# Stepwise mutation of a nanobody against a bacterial virulence factor domain-containing protein

Target sequence: MGSPSSAGARATASSSPRSPGSRSEGSRSPELTVISWRDIPAQVVGGSGRSATRVQLSERFQEAIDAAAMKAGLHGTDGYLGEWRRAALACGDDLAVAVSAEAERIEQTMTDDDLARLARAGGRENA

Starting nanobody sequence: QVQLVESGGGVVQPGRSLRLSCAASGFTFGFYDMGWYRQAPGKQRELVAYIVPRSSYTRYADSVKGRFTISRDNSKNTMYLQMNSLKPEDTAVYYCARKLPGDDEFDYWGQGTQVTVSS

Co-folded model of the target and the binder:
């Protein structure tokens, strides 16, 4: 747990697990998932199904998402719901610890100024 | 304990209006996306309307756009569905449901309220 910036931010792209038997075969390492609206994070999840560990980020993130969606003009369209993204990150074996640590890292590193900038950019990081 | 209680259903003639309410308790209502679903006899449950926590974004099934309006009052922990210009095909049990933003599925459902539109 030494490196705060080494949260293992290796997002897995849209899966291409077309290889037969490559799904959960030989589970590599545990993963957590960051759920975001465009580039604004909303929650961190470890595991799957009804036993998943979840940490919802604080209200300022949802406020930023709402502002970003309004800026992007996504009222009344499937466009808003279609912008949710999931990014997997490798993590240690204790999912509850890993999820809490990643949520705390996000809370500490994304400032209100960062969120305001993202909101004005419609939730897109490349500005 | 989480509760979602629908009210406002009834029997009405085509062309009339109804307003449904969903009273929420036992959780922080303002954190949740909320939705109205309906299920007609012999049909699968379908999403009718959806609203984000701060009301800045809504979504409707195509069949109800322009006729139904979803809204919420977070200070009263209540979601609403204003249903105008009702048609016989709107006949269904209407359910409210909650979902954490970004989750794939709604995780809690009310018991539903019956809406019947018939001459």
């Amino acid at each position: 747990m030494g490196s705060p910036s080494s949260a293992g931010a290796r997002a897995t792209a849209s899966s291409s697990p077309r290889s037969p038997g490559s799904r959960s075969e030989g589970s590599r390492s545990p993963e957590l998932t960051v759920i975001s609206w465009r580039d604004i994070p909303a929650q961190v999840v470890g595991g799957s199904g009804r036993s998943a560990t979840r940490v919802q980020l604080s209200e300022r993130f949802q406020e930023a998402i709402d502002a970003a969606a309004m800026k992007a003009g996504l009222h009344g369209t499937d466009g808003y719901l279609g912008e949710w993204r999931r990014a997997a990150l490798a993590c240690g074996d204790d999912l509850a610890v890993a999820v809490s640590a990643e949520a705390e890292r996000i809370e500490q590193t994304m400032t209100d100024d960062d969120l305001a900038r993202l909101a004005r950019a419609g939730g897109r990081e490349n500005a | 304990q989480v509760q979602l209680v629908e009210s406002g259903g009834g029997v009405v003639q085509p062309g009339r209006s109804l307003r449904l309410s969903c009273a929420a308790s036992g959780f922080t209502f303002g954190f949740y996306d909320m939705g109205w679903y309906r299920q007609a006899p012999g049909k699968q449950r379908e999403l009718v309307a959806y609203i984000v926590p701060r009301s800045s974004y809504t979504r409707y099934a195509d069949s109800v756009k322009g006729r139904f309006t979803i809204s919420r009052d977070n200070s009263k922990n209540t979601m609403y569905l204003q249903m105008n210009s009702l048609k016989p095909e709107d006949t269904a049990v209407y359910y409210c449901a909650r979902k954490l933003p970004g989750d794939d599925e709604f995780d809690y459902w009310g018991q539903g309220t019956q809406v019947t539109v018939s001459s």

The target was a bacterial virulence factor domain-containing protein, or possibly one domain of it, and the binder was a 119-residue nanobody. Residues are numbered sequentially along each chain, not by an antibody scheme. Every structure and binding outcome described here was computed rather than measured.

The site had a helical part, including acidic E59, E63, D66 and D78 and hydrophobic M70, Y80 and L81, and a strand part, including I35, Q43, R54, Q56, W84 and R86. A loop contributed H75, G76 and T77.

Initially, the binder's CDR2 faced the helices and loop. Its R54 and R59 paired with the acids, while its Y50 and Y57 lay against target L81 and Y80, respectively. On the strands, F31 of CDR1 rested on target Q56, while in CDR3, P101 engaged target Q43 and W84, and D103 formed a salt bridge with target R54. Each step was compared with the best design so far, called the reference.

## Step 1: S56I/L100Y

The double mutation S56I/L100Y was predicted to strengthen binding and became the reference. In CDR2, S56 had made a backbone hydrogen bond to target H75, whereas I56 packed against D66 and M70 and bonded backbone to backbone with G76. In CDR3, L100 had only grazed target Q43 and Q56, whereas Y100 lay against Q43 and R54. Both larger side chains plausibly improved the fit in the shifted pose, but this step could not separate their contributions.

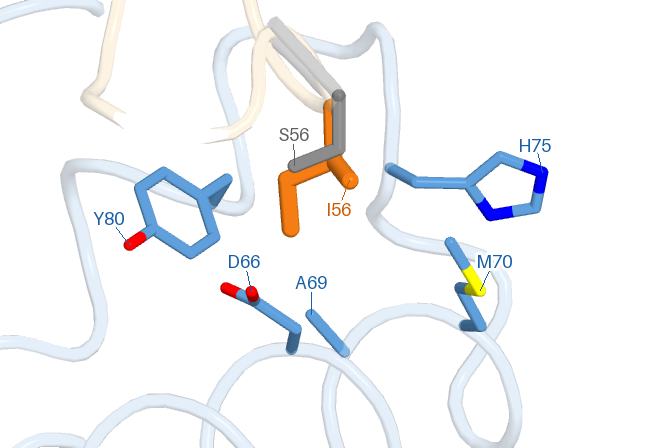
S56I near target D66, M70 and H75, with the old binder overlaid on the new pose (old side chain gray, new orange, target residues blue). Each close-up shows one of several predicted models, with close polar atoms joined by dashes; only those that persist from model to model count as bonds in the text.

## Step 2: D103Q

D103Q, in CDR3, ranked worse and was dropped. The aspartate had hydrogen-bonded to target Q43 and formed salt bridges with target R54 and R86. Glutamine merely brushed those arginines and I35, the pose moved, and binder P101 lost its backbone hydrogen bond to Q43. This basic patch appeared to favor a negative charge.

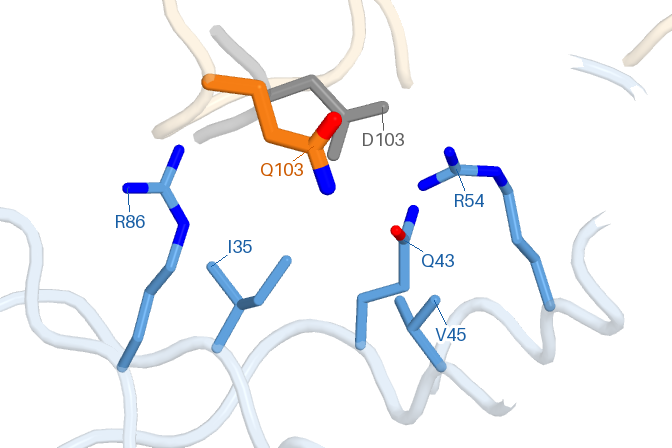
D103Q beside target I35, Q43, R54 and R86.

## Step 3: G102F

G102F was expected to hurt binding greatly and was rejected. This CDR3 glycine had made a backbone hydrogen bond to target R86, which phenylalanine exchanged for packing against I35, W84 and R86. As the binder shifted, its Y100 gained a hydrogen bond to target Q43, but its P101 lost hold of both Q43 and W84. The ring probably won its contacts by displacing its neighbor.

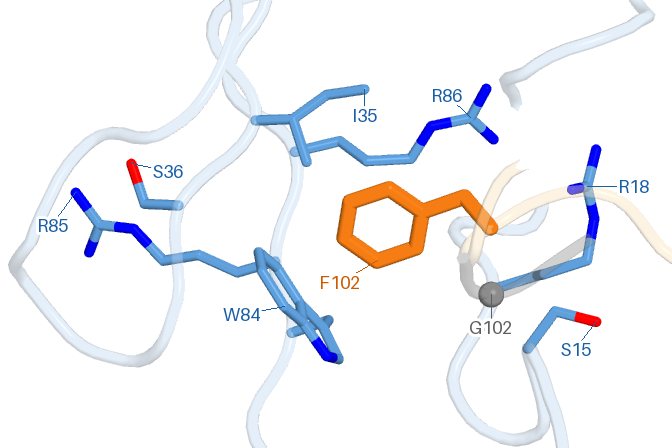
G102F near target I35, W84 and R86, with the old binder overlaid on the new pose.

## Step 4: I56H

With I56H the design ranked about the same, so isoleucine stayed. Histidine preserved the backbone bond with target G76 but, in an altered pose, leaned on H75 and Y80 instead of D66 and M70. This CDR2 position seemed to allow alternative ways of packing.

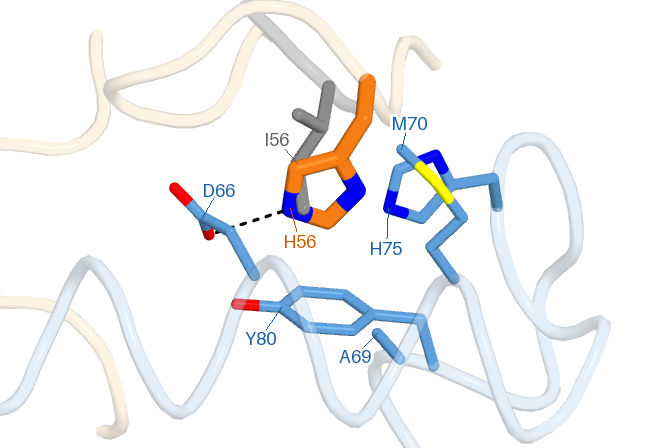
I56H among target D66, M70, H75 and Y80.

## Step 5: Y50W/V52L

Y50W/V52L was predicted to weaken binding and was not kept. Both CDR2 positions turned glancing contacts into closer packing, W50 on target L81 and L52 on target Y80. However, the pose changed: binder I56 lost its backbone bond with target G76, and binder Y57 gave up hydrogen bonding and packing with target D78 while gaining contact with H75. Added bulk may have unseated the loop, though neither mutation could be blamed individually.

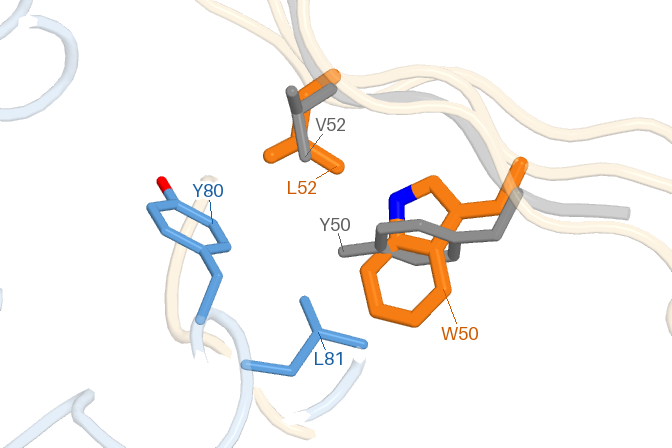
Y50W/V52L beside target Y80 and L81.

## Step 6: G102E

G102E ranked worse, leaving the reference unchanged. Glutamate retained glycine's backbone bond to target R86, packed against I35 and R86, and added a salt bridge with target R54. Yet the binder moved and its P101 again lost the bond to target Q43, suggesting that even a complementary charge could not repay the disturbance to CDR3.

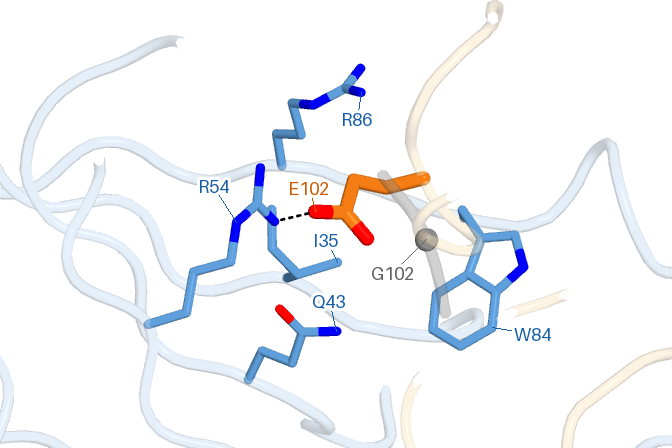
G102E with target I35, Q43, R54 and R86.

## Step 7: K99D

Binding was predicted to weaken sharply with K99D, which was discarded. K99, in CDR3, had no stable contact with the target, and the variant could not be placed reliably, so contacts did not explain the result. The charge reversal may have altered the loop's own conformation.

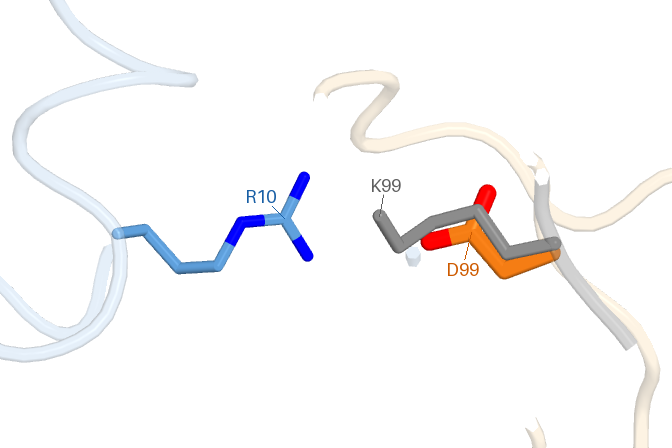
K99D and target R10, with the variant overlaid on the earlier design's pose.

## Step 8: G102R/F106N

G102R/F106N ranked far worse and was set aside. Of these CDR3 residues, G102 had bonded through its backbone to target R86, while F106 had no persistent target contact. No reliable pose emerged for the variant. An arginine near a basic patch and the loss of an aromatic that might support the loop were both possible causes.

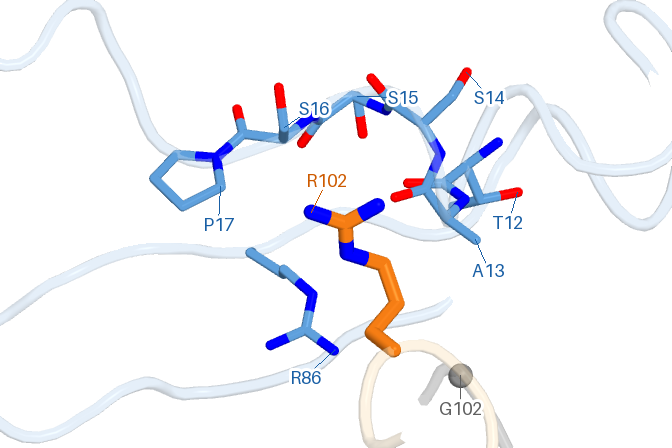
G102R near target residues T12 to P17 and R86, with the variant overlaid on the earlier design's pose.

## Step 9: G102M

G102M was expected to hurt, and glycine was retained. Methionine kept the backbone bond to target R86 and added packing on I35, W84 and R86, but the pose shifted. As with phenylalanine and glutamate, the bond from binder P101 to target Q43 disappeared. Since aromatic, acidic and flexible nonpolar residues all shared this loss, the loop probably depended on glycine's small size or backbone freedom.

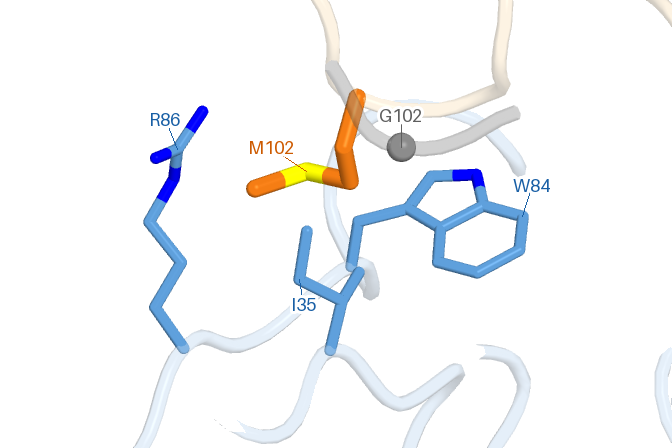
G102M beside target I35, W84 and R86.

## Step 10: V52T

V52T was predicted to strengthen binding substantially and was carried into the reference. In CDR2, valine had scarcely reached target Y80, whereas threonine packed against it. The pose adjusted, and CDR1 gained hydrogen bonds to target Q56 from the F31 backbone and from Y32. Threonine is about valine's size, with a hydroxyl replacing a methyl, so the benefit may have come from reseating the binder without adding bulk.

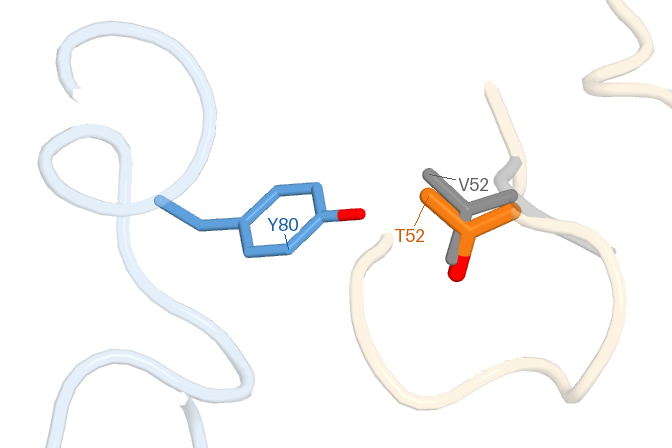
V52T next to target Y80.

## Step 11: Y100L/G102F

The CDR3 pair Y100L/G102F ranked far worse and was rejected. Y100 had rested on target Q43, R54 and Q56, while leucine only skimmed target R54. F102 kept glycine's backbone bond and added packing on target I35, W84 and R86. In the shifted pose, binder I56 reached target H75, but CDR1 lost its hydrogen bonds to target Q56 and its contact with E59. Either mutation could have contributed.

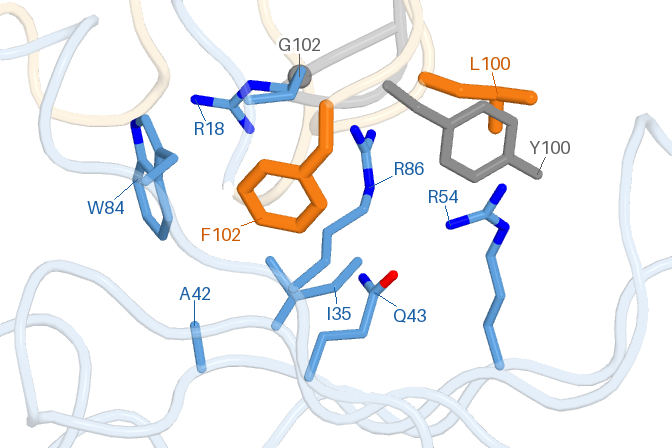
Y100L/G102F near target I35, Q43, R54, W84 and R86, with the old binder overlaid on the new pose.

## Step 12: D104N

D104N left predicted binding essentially unchanged and was not adopted. Aspartate and asparagine alike made only marginal contact with target R86, so this CDR3 charge appeared dispensable. Elsewhere, binder D107 and Y108 gained contacts with target R50, while binder R59 lost its salt bridge with target D78.

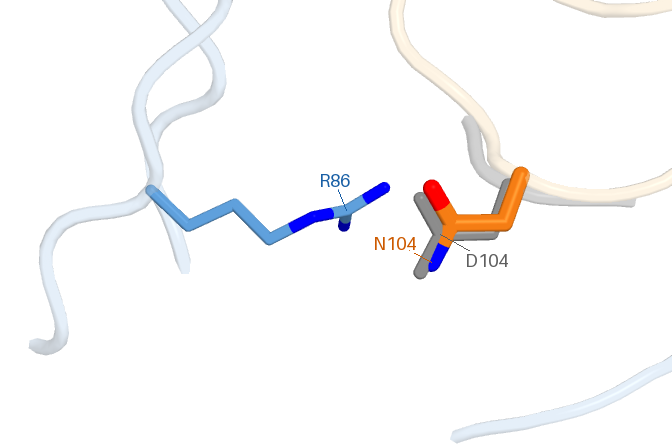
D104N next to target R86.

## Step 13: I56S

The reversion I56S was expected to hurt severely, so isoleucine remained. Serine kept the backbone bond with target G76 and both touched and hydrogen-bonded to D66 and H75, but lacked isoleucine's packing on M70 and Y80. The pose moved, separating binder Y32 from its bond to target Q56 and binder R54 from its packing on E59. Given that histidine had been tolerated, enough bulk to reach M70 or Y80 seemed more valuable than extra hydrogen bonds.

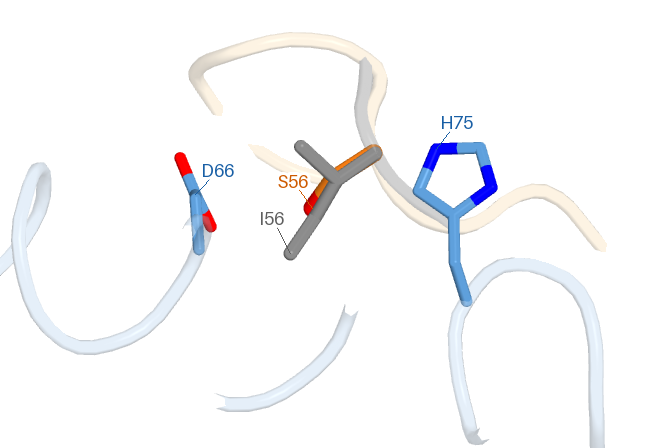
I56S near target D66 and H75, with the old binder overlaid on the new pose.

## Step 14: Y100L

On its own, Y100L ranked far worse, and tyrosine was kept. Leucine held on to target Q43 but not to target R54 or Q56, and the shifted binder lost its CDR1 hydrogen bonds to Q56. The broad tyrosine ring, well suited to lying against flat amide and guanidinium groups, probably helped position CDR1 as well.

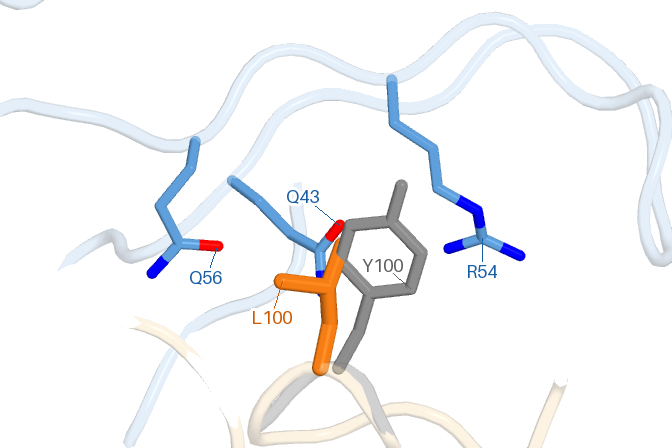
Y100L near target Q43, R54 and Q56, with the old binder overlaid on the new pose.

## Step 15: F31R

F31R, in CDR1, was expected to help and entered the reference. Arginine preserved phenylalanine's backbone bond to target Q56 and its packing on Q56 and E59, while adding a hydrogen bond to the L57 backbone. Binder R54 left target E59 and packed against E63, binder D107 gained a backbone bond to target R50, and binder Y32 lost its bond to Q56. A long side chain with a polar tip apparently suited this edge of the acidic surface.

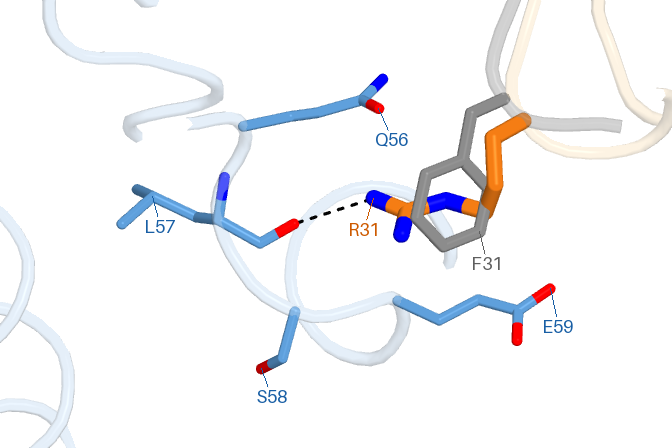
F31R alongside target Q56, L57, S58 and E59.

## Step 16: Y57F/D104Y

Y57F/D104Y ranked about level with the reference and was not carried forward. In CDR2, phenylalanine reproduced tyrosine's packing on target G76, T77, Y80 and L81, suggesting that the ring mattered more than the hydroxyl. In CDR3, D104 had by now formed a salt bridge with target R86, which tyrosine replaced with a hydrogen bond and packing. Offsetting effects could not be excluded.

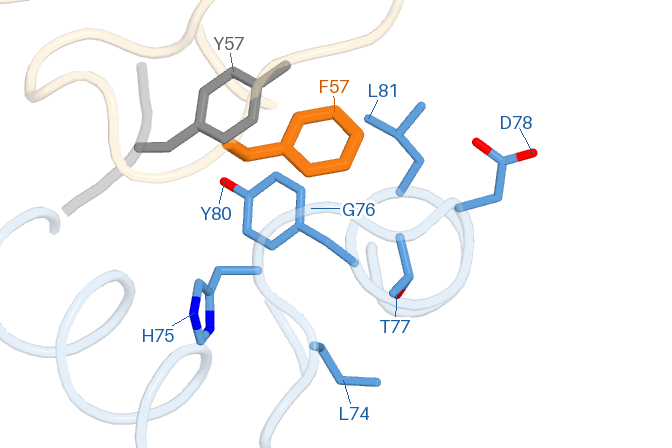
Y57F among target G76, T77, Y80 and L81.

## Step 17: R31N

R31N was predicted to weaken binding, so arginine stayed. Asparagine retained only the backbone bond to target Q56, losing the packing on Q56 and E59 and the bond to L57. In the altered pose, binder Y32 and R54 regained interactions with target Q56 and E59, respectively, but binder D107 lost its bond to target R50. Asparagine was probably too short to replace arginine.

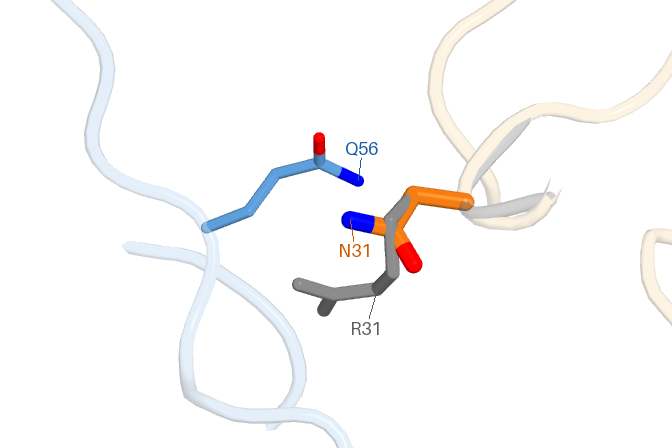
R31N near target Q56, with the old binder overlaid on the new pose.

## The design carrying F31R/V52T/S56I/L100Y

The best design overall, reached in step 15, ranked far better than the start and had a confidently predicted interface.

Final sequence: QVQLVESGGGVVQPGRSLRLSCAASGFTFGRYDMGWYRQAPGKQRELVAYITPRSIYTRYADSVKGRFTISRDNSKNTMYLQMNSLKPEDTAVYYCARKYPGDDEFDYWGQGTQVTVSS

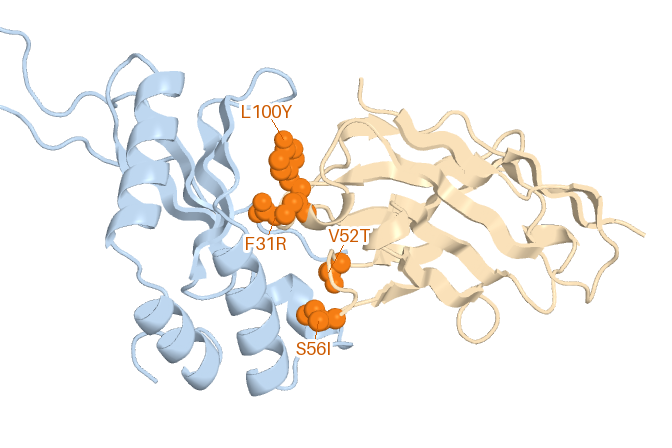
The final complex, with the target pale blue, the binder pale orange and side chains differing from the start as orange spheres.

## What the target favored in a binder

On the target's helices and adjoining loop, the predictions favored a compact threonine at binder position 52 against Y80, and a residue large enough to pack well at position 56, either isoleucine or histidine. An aromatic ring at binder position 57 covered target Y80 and L81, with binder Y50 also on L81. Binder R54 and R59 complemented the acids, although neither was varied.

On the strands, they favored a binder with tyrosine at 100, glycine at 102 and a negative charge at 103 facing target R54, with P101 left seated against target Q43 and W84. At binder position 31, arginine combined packing with a hydrogen bond to the target backbone, while position 104 appeared tolerant.

The predictions disfavored serine at 56, leucine at 100, asparagine at 31, glutamine at 103, charge reversal at 99, enlarging 50 and 52 together, and every replacement tried at 102. Extra local contacts were often not worth having when they cost a neighboring residue its backbone hydrogen bond.